# Substitutions in a nanobody against a cyclic nucleotide-binding domain protein

The target is a cyclic nucleotide-binding domain-containing protein from Hyphomicrobiales, possibly represented here by a single domain. The binding site spans loops, neighbouring strands and helices, and mixes charged and nonpolar side chains.

Target sequence: MSAVDRRAAEDDILFERFRAGDVVYRQGARCDRYVMCTSGSVRSSRLPTNGEGVQLYSLSPGEGCPLTAQSLLSGEVLMADGRAGERTSVASLSAPVFARLMSTSEPFRSFVLEGYLALLPRISNVVGTHIQRLQRA

Starting nanobody: EVQLLESGGGLVQPGGSLRLSCAASGRTFGIVLMAWFRQAPGKERELVSEIGYVGVTKYADSVKGRFTISRDNSKNTLYLQMNSLKPEDTAVYYCNATKGGLRGSVDYWGQGTLVTVSS

Here is the predicted structure of the unmutated complex.
């Protein structure tokens, strides 16, 4: 990451703290920031019309959120709620800085891609658990 | 807190072209989606086209291939190039901007600009 890109990110970065259960991002919102977990966890759940939501995955410290990245890249609304699993802190980057870094920084593109790659095993595990529950019923 | 001003509407013959502009002013930081909607007399407002901050576009089927949406993020300005205009394109065209948020978003609307396609 170039010194110019690093300075742009440092001037733009927003830190937020959350108590357990607090909403970090809400299903149906259009993201304006790319979220990264710095401590604690962010649990993503898809909310049905009734009943409890289905937890899709949990974002750990040092990871970037693939759902907020997807919303920024595609323009689509968020497909899940993100809630703090415990006392949690996040860092976020604005849409302009996210777009600039995606365009100019290979390390940043790799970091965002790693978030997506980490998502696949976590989703597969959730599906496997639901399959096991259906097989026992 | 965000104001949208459309311009470029007018009267044009079938087959003609117009270019609409929408200037966003005020507290425009955080606008992540801009769109054109239109409303013909006696009809509901419908989406014509939208464009995200990084340039991903969508078009209504009725305008694909004829209309091109673009945005200049540095000027906070949205454009719609309308070619091969038909009488059924006659409507008031509205600029729409969505100010994003992690926990909710807010839409802003312009006052509209009239496009009339008539022989």
């Amino acid at each position: 990451m170039s010194a110019v890109d690093r300075r742009a990110a440092e001037d733009d970065i927003l830190f937020e703290r959350f108590r357990a259960g607090d909403v970090v991002y809400r299903q149906g919102a259009r993201c304006d920031r790319y979220v990264m977990c710095t401590s604690g966890s962010v649990r993503s759940s898809r909310l049905p019309t009734n009943g409890e939501g289905v937890q899709l995955y949990s974002l750990s410290p040092g990871e970037g959120c693939p759902l907020t990245a997807q919303s920024l890249l595609s323009g689509e609304v968020l497909m899940a709620d993100g809630r703090a699993g415990e006392r949690t802190s996040v860092a976020s980057l604005s849409a302009p800085v996210f777009a600039r870094l995606m365009s100019t920084s290979e390390p940043f593109r790799s970091f965002v891609l790693e978030g997506y790659l980490a998502l696949l095993p976590r989703i597969s595990n959730v599906v496997g658990t639901h399959i096991q529950r259906l097989q026992r019923a | 807190e965000v104001q949208l001003l459309e311009s470029g509407g007018g009267l044009v013959q079938p087959g003609g072209s117009l270019r609409l502009s929408c200037a966003a002013s005020g507290r425009t930081f955080g606008i992540v989606l801009m769109a054109w909607f239109r409303q013909a007399p006696g009809k509901e407002r419908e989406l014509v086209s939208e464009i995200g901050y990084v340039g991903v576009t969508k078009y209504a089927d009725s305008v694909k291939g004829r209309f091109t949406i673009s945005r200049d993020n540095s000027k906070n300005t949205l454009y719609l190039q309308m070619n091969s205009l038909k009488p059924e394109d006659t409507a008031v065209y509205y600029c729409n901007a969505t100010k994003g948020g992690l926990r909710g978003s807010v839409d802003y609307w312009g006052q509209g600009t009239l496009v009339t396609v008539s022989s």

Nothing here has been tested at the bench: all structures and all changes in binding come from computation. Residues are numbered sequentially along each chain, not by an antibody scheme. Every substitution is made in the nanobody, whose binding loops are CDR1, CDR2 and CDR3, and each round builds on the best design so far.

## Round 1: Ile101 and Trp104

CDR3 receives isoleucine in place of Gly101 and tryptophan in place of Gly104. Gly101 makes a backbone-to-backbone hydrogen bond with the target's Arg30, while Gly104 only grazes the target's Ala29.

Computed binding falls sharply, and the nanobody can no longer be placed reliably. Glycine is small and allows unusual backbone bends, so these bulky replacements may crowd or reshape the loop. Either could be responsible.

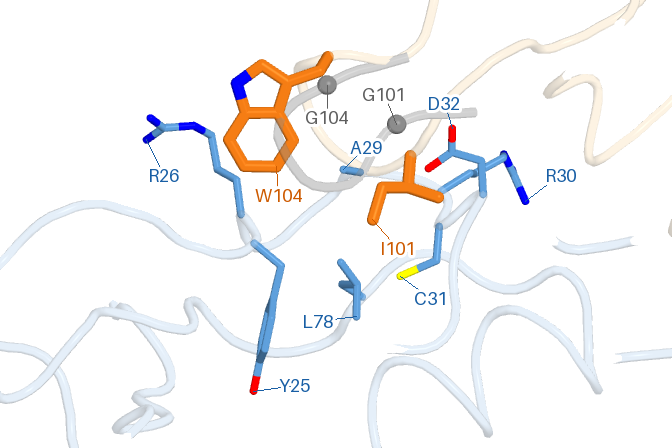
Ile101 and Trp104 overlaid on the earlier pose near the target's Ala29 and Arg30, with old side chains gray, new ones orange and target residues blue. These views use one predicted model apiece and draw its polar contacts as dashes; the discussion ignores those that don't recur across predictions.

## Round 2: Val53 and Pro101

This round puts valine in place of Tyr53 and proline in place of Gly101. Tyr53, in CDR2, rests against the target's helical Ala95, Pro96 and Ala99, and Gly101 bonds to the target's Arg30 backbone.

The pair comes out far behind in the prediction, with no dependable binding orientation. Valine lacks tyrosine's broad ring, and proline stiffens the backbone and has no amide hydrogen to donate. Both are plausible causes.

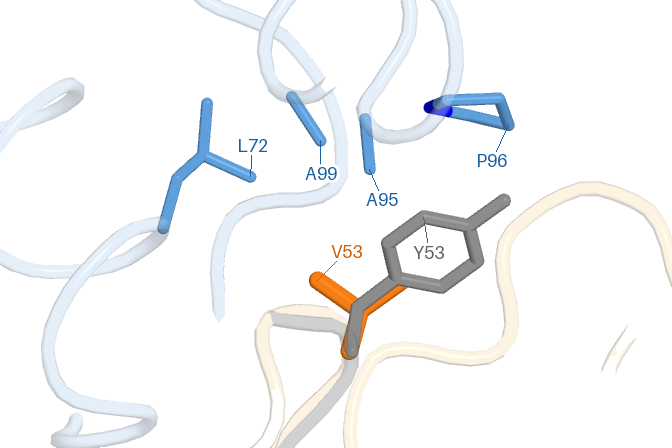
Val53 overlaid on the earlier pose, beside the target's Ala95, Pro96 and Ala99.

## Round 3: His33 and Ile98

CDR1 takes histidine in place of Leu33, and CDR3 takes isoleucine in place of Thr98. Both original residues lie against the target's Arg30.

The combination is expected to help, and it becomes the best design so far. Both new residues still touch Arg30, His33 also reaches the target's Gly75, and the nanobody's Ser105 gains a hydrogen bond to the Arg30 backbone. A compact polar ring and a nonpolar neighbour may suit arginine's charged tip and hydrocarbon stem, though the credit cannot be divided. His33 and Ile98 are carried forward.

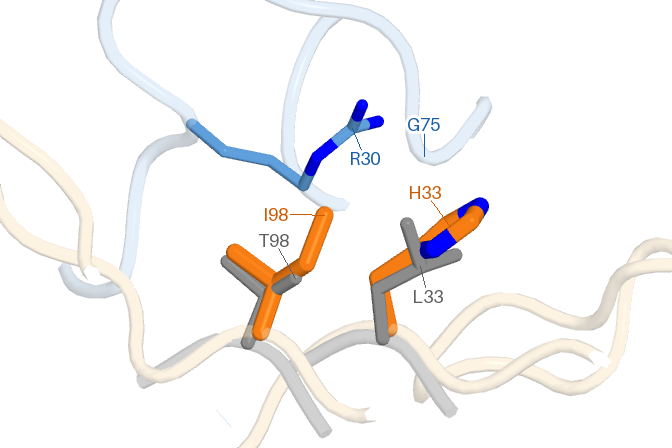
His33 and Ile98 with the target's Arg30 and Gly75.

## Round 4: Ser56 and Lys100

Next come serine in place of Val56 in CDR2 and lysine in place of Gly100 in CDR3. Val56 brushes the target's Leu73 and Ser74, and Gly100 brushes its Arg30 and Asp32.

Computed binding drops steeply, and the complex's arrangement becomes uncertain. Lysine could in principle pair with Asp32, but it may lack room or be repelled by Arg30. The serine could also contribute.

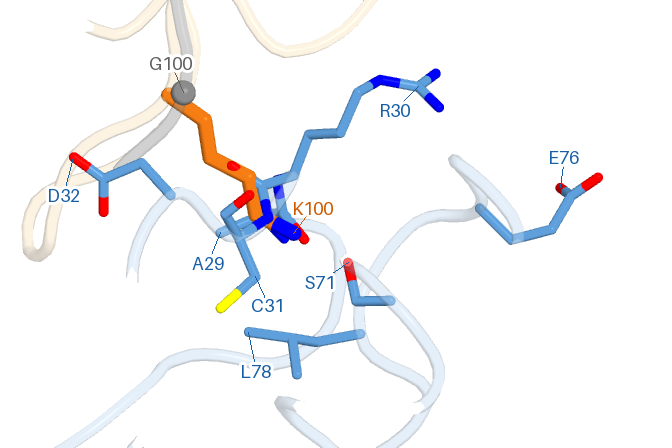
Lys100 overlaid on the earlier pose, near the target's Arg30, Cys31 and Asp32.

## Round 5: Tyr102 and Met104

CDR3 gets tyrosine in place of Leu102 and methionine in place of Gly104. Leu102 nestles against the target's Tyr25 and Val35 and shares a backbone hydrogen bond with its Arg26. Gly104 skims the target's Ala29.

These substitutions are expected to hurt badly, and no reliable binding mode emerges. Tyrosine may be too long for leucine's niche, although methionine's effect cannot be separated out.

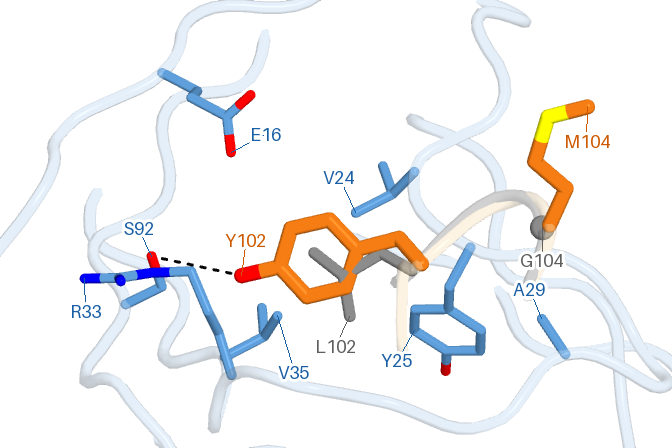
Tyr102 and Met104 among the target's Tyr25, Ala29, Arg33 and Val35.

## Round 6: Ser104

The single substitution is serine in place of Gly104, which has only a glancing contact with the target's Ala29.

The prediction comes out about level, so glycine stays. Ser104 touches Ala29 just as lightly. A small polar side chain apparently fits here but finds nothing useful to do.

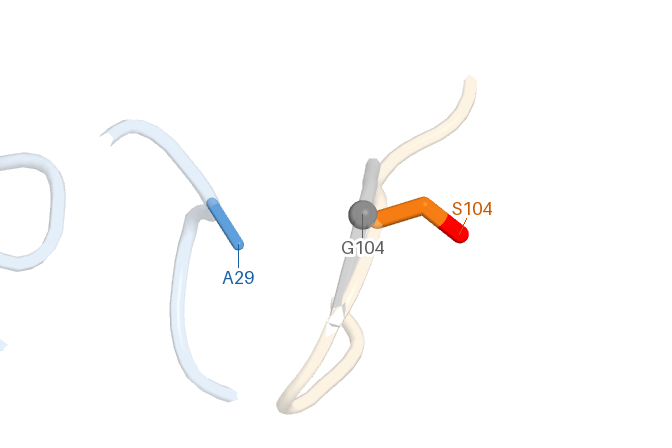
Ser104 beside the target's Ala29.

## Round 7: Trp33

CDR1 now has tryptophan in place of His33, which contacts the target's Arg30 and Gly75.

Computed binding goes down, and histidine is retained. Trp33 keeps both partners and adds the target's Ser74, so touching more residues does not ensure a better result. The larger ring may fit less comfortably beside Arg30.

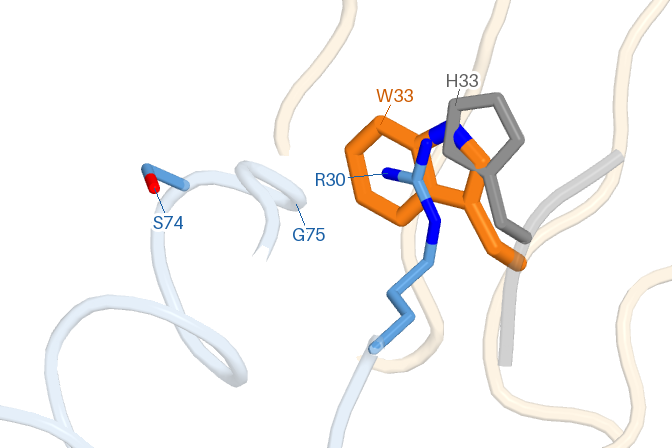
Trp33 with the target's Arg30, Ser74 and Gly75.

## Round 8: Trp100

Here CDR3 carries tryptophan in place of Gly100, a residue in faint contact with the target's Arg30 and Asp32.

The variant finishes far behind in the prediction and has no trustworthy placement. Together with the lysine-containing variant, this suggests that position 100 needs glycine's small size or flexibility. Sparse contact need not mean spare room.

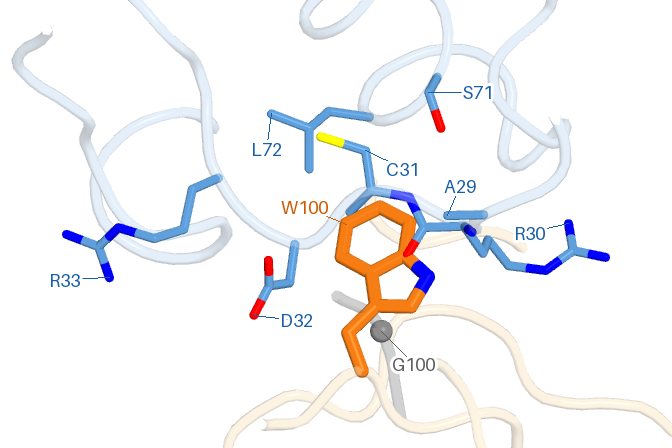
Trp100 overlaid on the earlier pose, near the target's Arg30, Asp32 and Leu72.

## Round 9: Asn101

This variant has asparagine in place of Gly101, whose backbone bonds to that of the target's Arg30.

The substitution is expected to hurt. Yet the bond survives, and the nanobody's Leu102 gains contact with the target's Cys31 and a backbone hydrogen bond to its Asp32. These contacts do not explain the decline; a side chain at 101 may strain the loop.

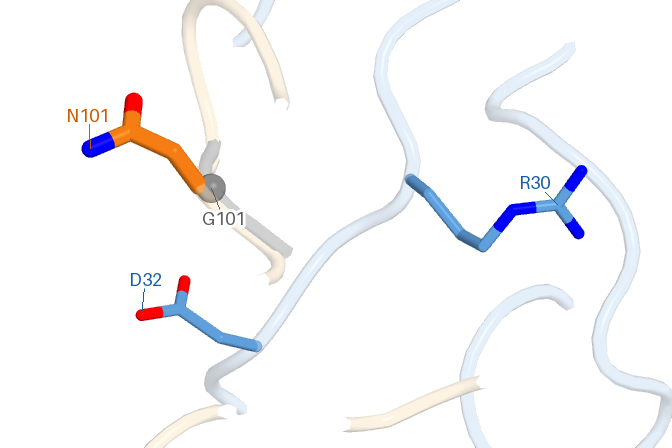
Asn101 near the target's Arg30 and Asp32.

## Round 10: Ile102

CDR3 takes isoleucine in place of Leu102, which fits against the target's Tyr25 and Val35 and bonds to its Arg26 backbone.

Computed binding goes down a long way. Ile102 keeps Tyr25 and the backbone bond but trades Val35 for the target's Cys31 and Arg33, while the nanobody's Arg103 picks up the target's Phe18. Isoleucine matches leucine in size but branches closer to the backbone. Shape therefore seems to matter here, which would also fit the tyrosine-containing variant.

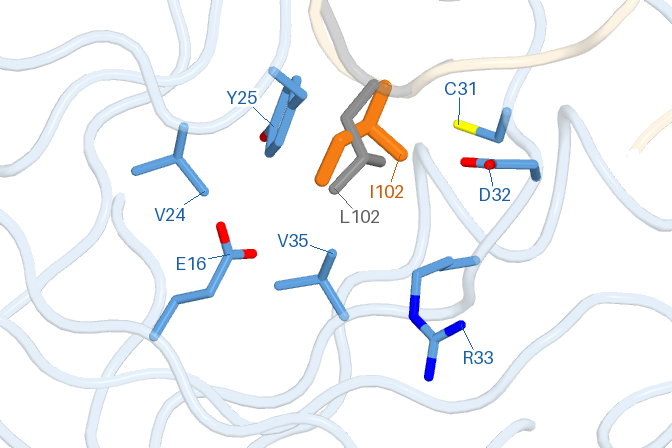
Ile102 among the target's Tyr25, Cys31, Arg33 and Val35.

## Round 11: Arg53

CDR2 receives arginine in place of Tyr53, the ring lying on the target's Ala95, Pro96 and Ala99.

The predicted loss is large, and the nanobody's position on the target is left unresolved. A flexible, charged side chain is probably a poor match for this nonpolar patch. With the valine-containing variant, the result points to a preference for a broad ring.

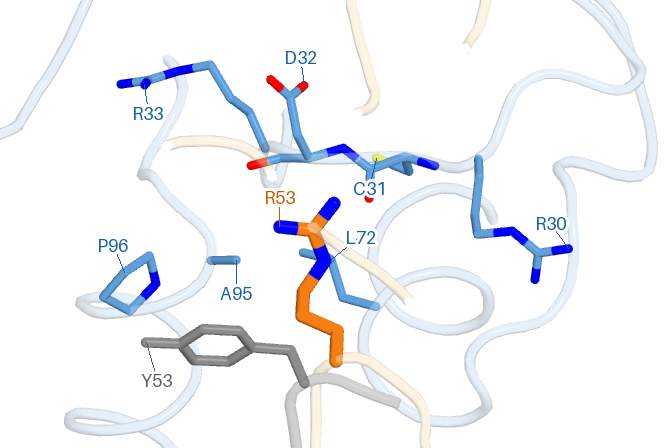
Arg53 overlaid on the earlier pose, near the target's Arg33, Ala95 and Pro96.

## Round 12: Asp104

This round introduces aspartate in place of Gly104, at the fringe of the target's Ala29.

Computed binding is essentially unchanged, and glycine is kept. Asp104 still only grazes Ala29, and a new backbone hydrogen bond from the nanobody's Arg103 to the target's Arg26 brings no clear benefit. Position 104 seems indifferent to small polar residues.

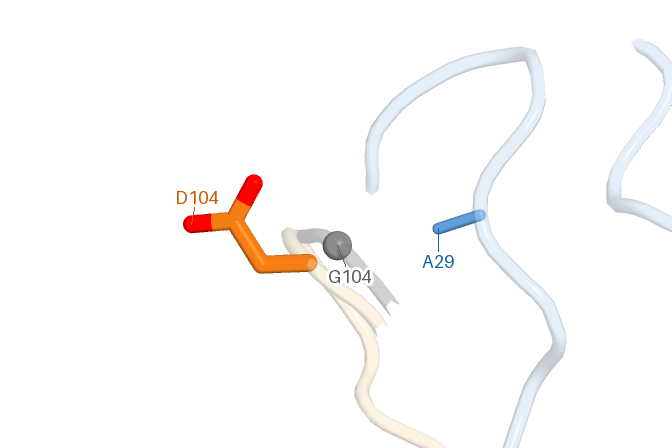
Asp104 beside the target's Ala29.

## Round 13: Lys101

The loop now carries lysine in place of Gly101, the backbone partner of the target's Arg30.

This design comes out behind in the prediction. The backbone bond persists and the nanobody's Leu102 gains the target's Cys31, but the nanobody's Val32 loses contact with Arg30. Since every variant altered at 101 fares worse, the loss of glycine is a likelier common cause than charge.

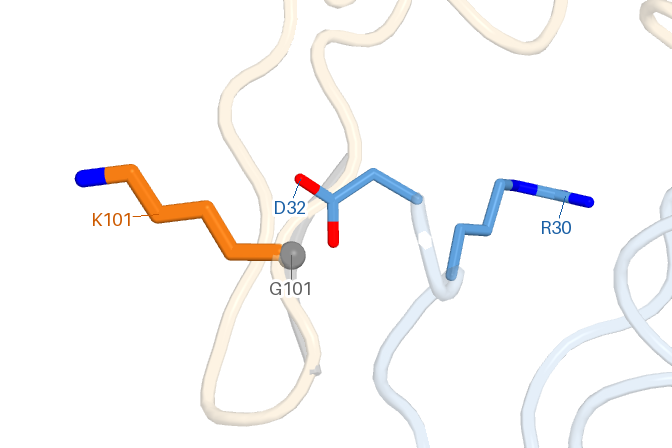
Lys101 near the target's Arg30 and Asp32.

## Round 14: Leu103

CDR3 gets leucine in place of Arg103. The arginine forms a salt bridge with the target's Glu16, leans on its Val23 and hydrogen-bonds to its Val24 backbone.

Computed binding declines. Leu103 touches the target's Val23 and Tyr25 but can make neither polar link. The nanobody's Leu102 gains the target's Cys31, while Ser105 loses its bond to the target's Arg30. The added nonpolar contact apparently cannot replace arginine's charge and hydrogen bonding.

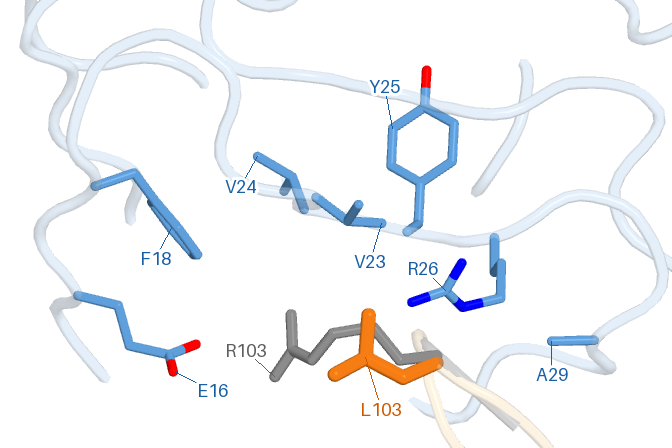
Leu103 with the target's Glu16, Val23, Val24 and Tyr25.

## Round 15: Phe54

CDR2 takes phenylalanine in place of Val54, which in the best design so far touches the target's Leu73.

The variant comes out ahead in the prediction, and Phe54 is kept. Its ring reaches the target's Leu72, Leu73, Phe98 and Ala99. It probably fills a nonpolar hollow between helical segments that valine only partly covers.

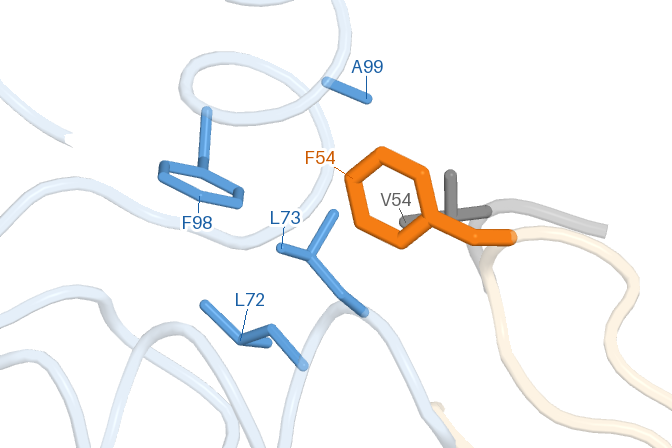
Phe54 among the target's Leu72, Leu73, Phe98 and Ala99.

## The resulting design

The overall best design combines His33, Phe54 and Ile98. Its computed binding is far better than the starting nanobody's, and its interface is predicted with confidence.

Final sequence: EVQLLESGGGLVQPGGSLRLSCAASGRTFGIVHMAWFRQAPGKERELVSEIGYFGVTKYADSVKGRFTISRDNSKNTLYLQMNSLKPEDTAVYYCNAIKGGLRGSVDYWGQGTLVTVSS

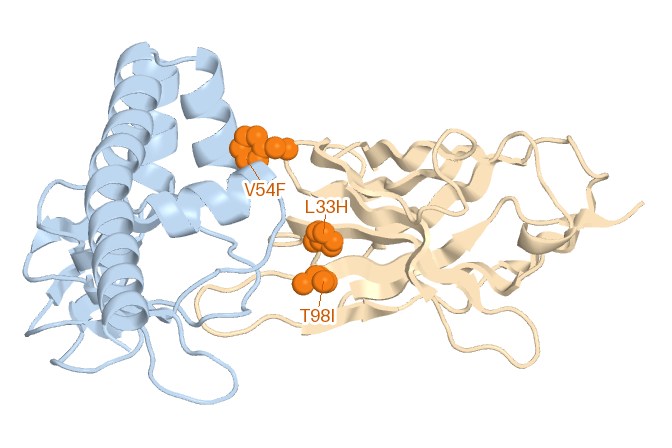
The whole final complex, with the target pale blue, the nanobody pale orange and side chains that differ from the start as orange spheres.

## What this target wants from a binder

On the target's nonpolar helical patch, the predictions favor aromatic rings from CDR2: Tyr53 over Ala95 and Pro96, and Phe54 against Leu72, Leu73, Phe98 and Ala99.

Around the target's Arg30, they favor the nanobody's His33 and Ile98 as a pair, with His33 hydrogen-bonding to that arginine in the final model. In CDR3, they favor glycine at 100 and 101, leucine at 102 against the target's Tyr25 and Val35, and arginine at 103 to pair with its Glu16. Position 104 accepts serine or aspartate without predicted gain.

The nanobody's Phe29, Val32 and Lys58 also support the modelled interface, the last through a salt bridge with the target's Glu76, but they are never varied.

The predictions argue against side chains at 101, bulk at 100, tryptophan at 33, arginine at 53, a nonpolar residue such as leucine at 103, and even the seemingly mild isoleucine in place of Leu102.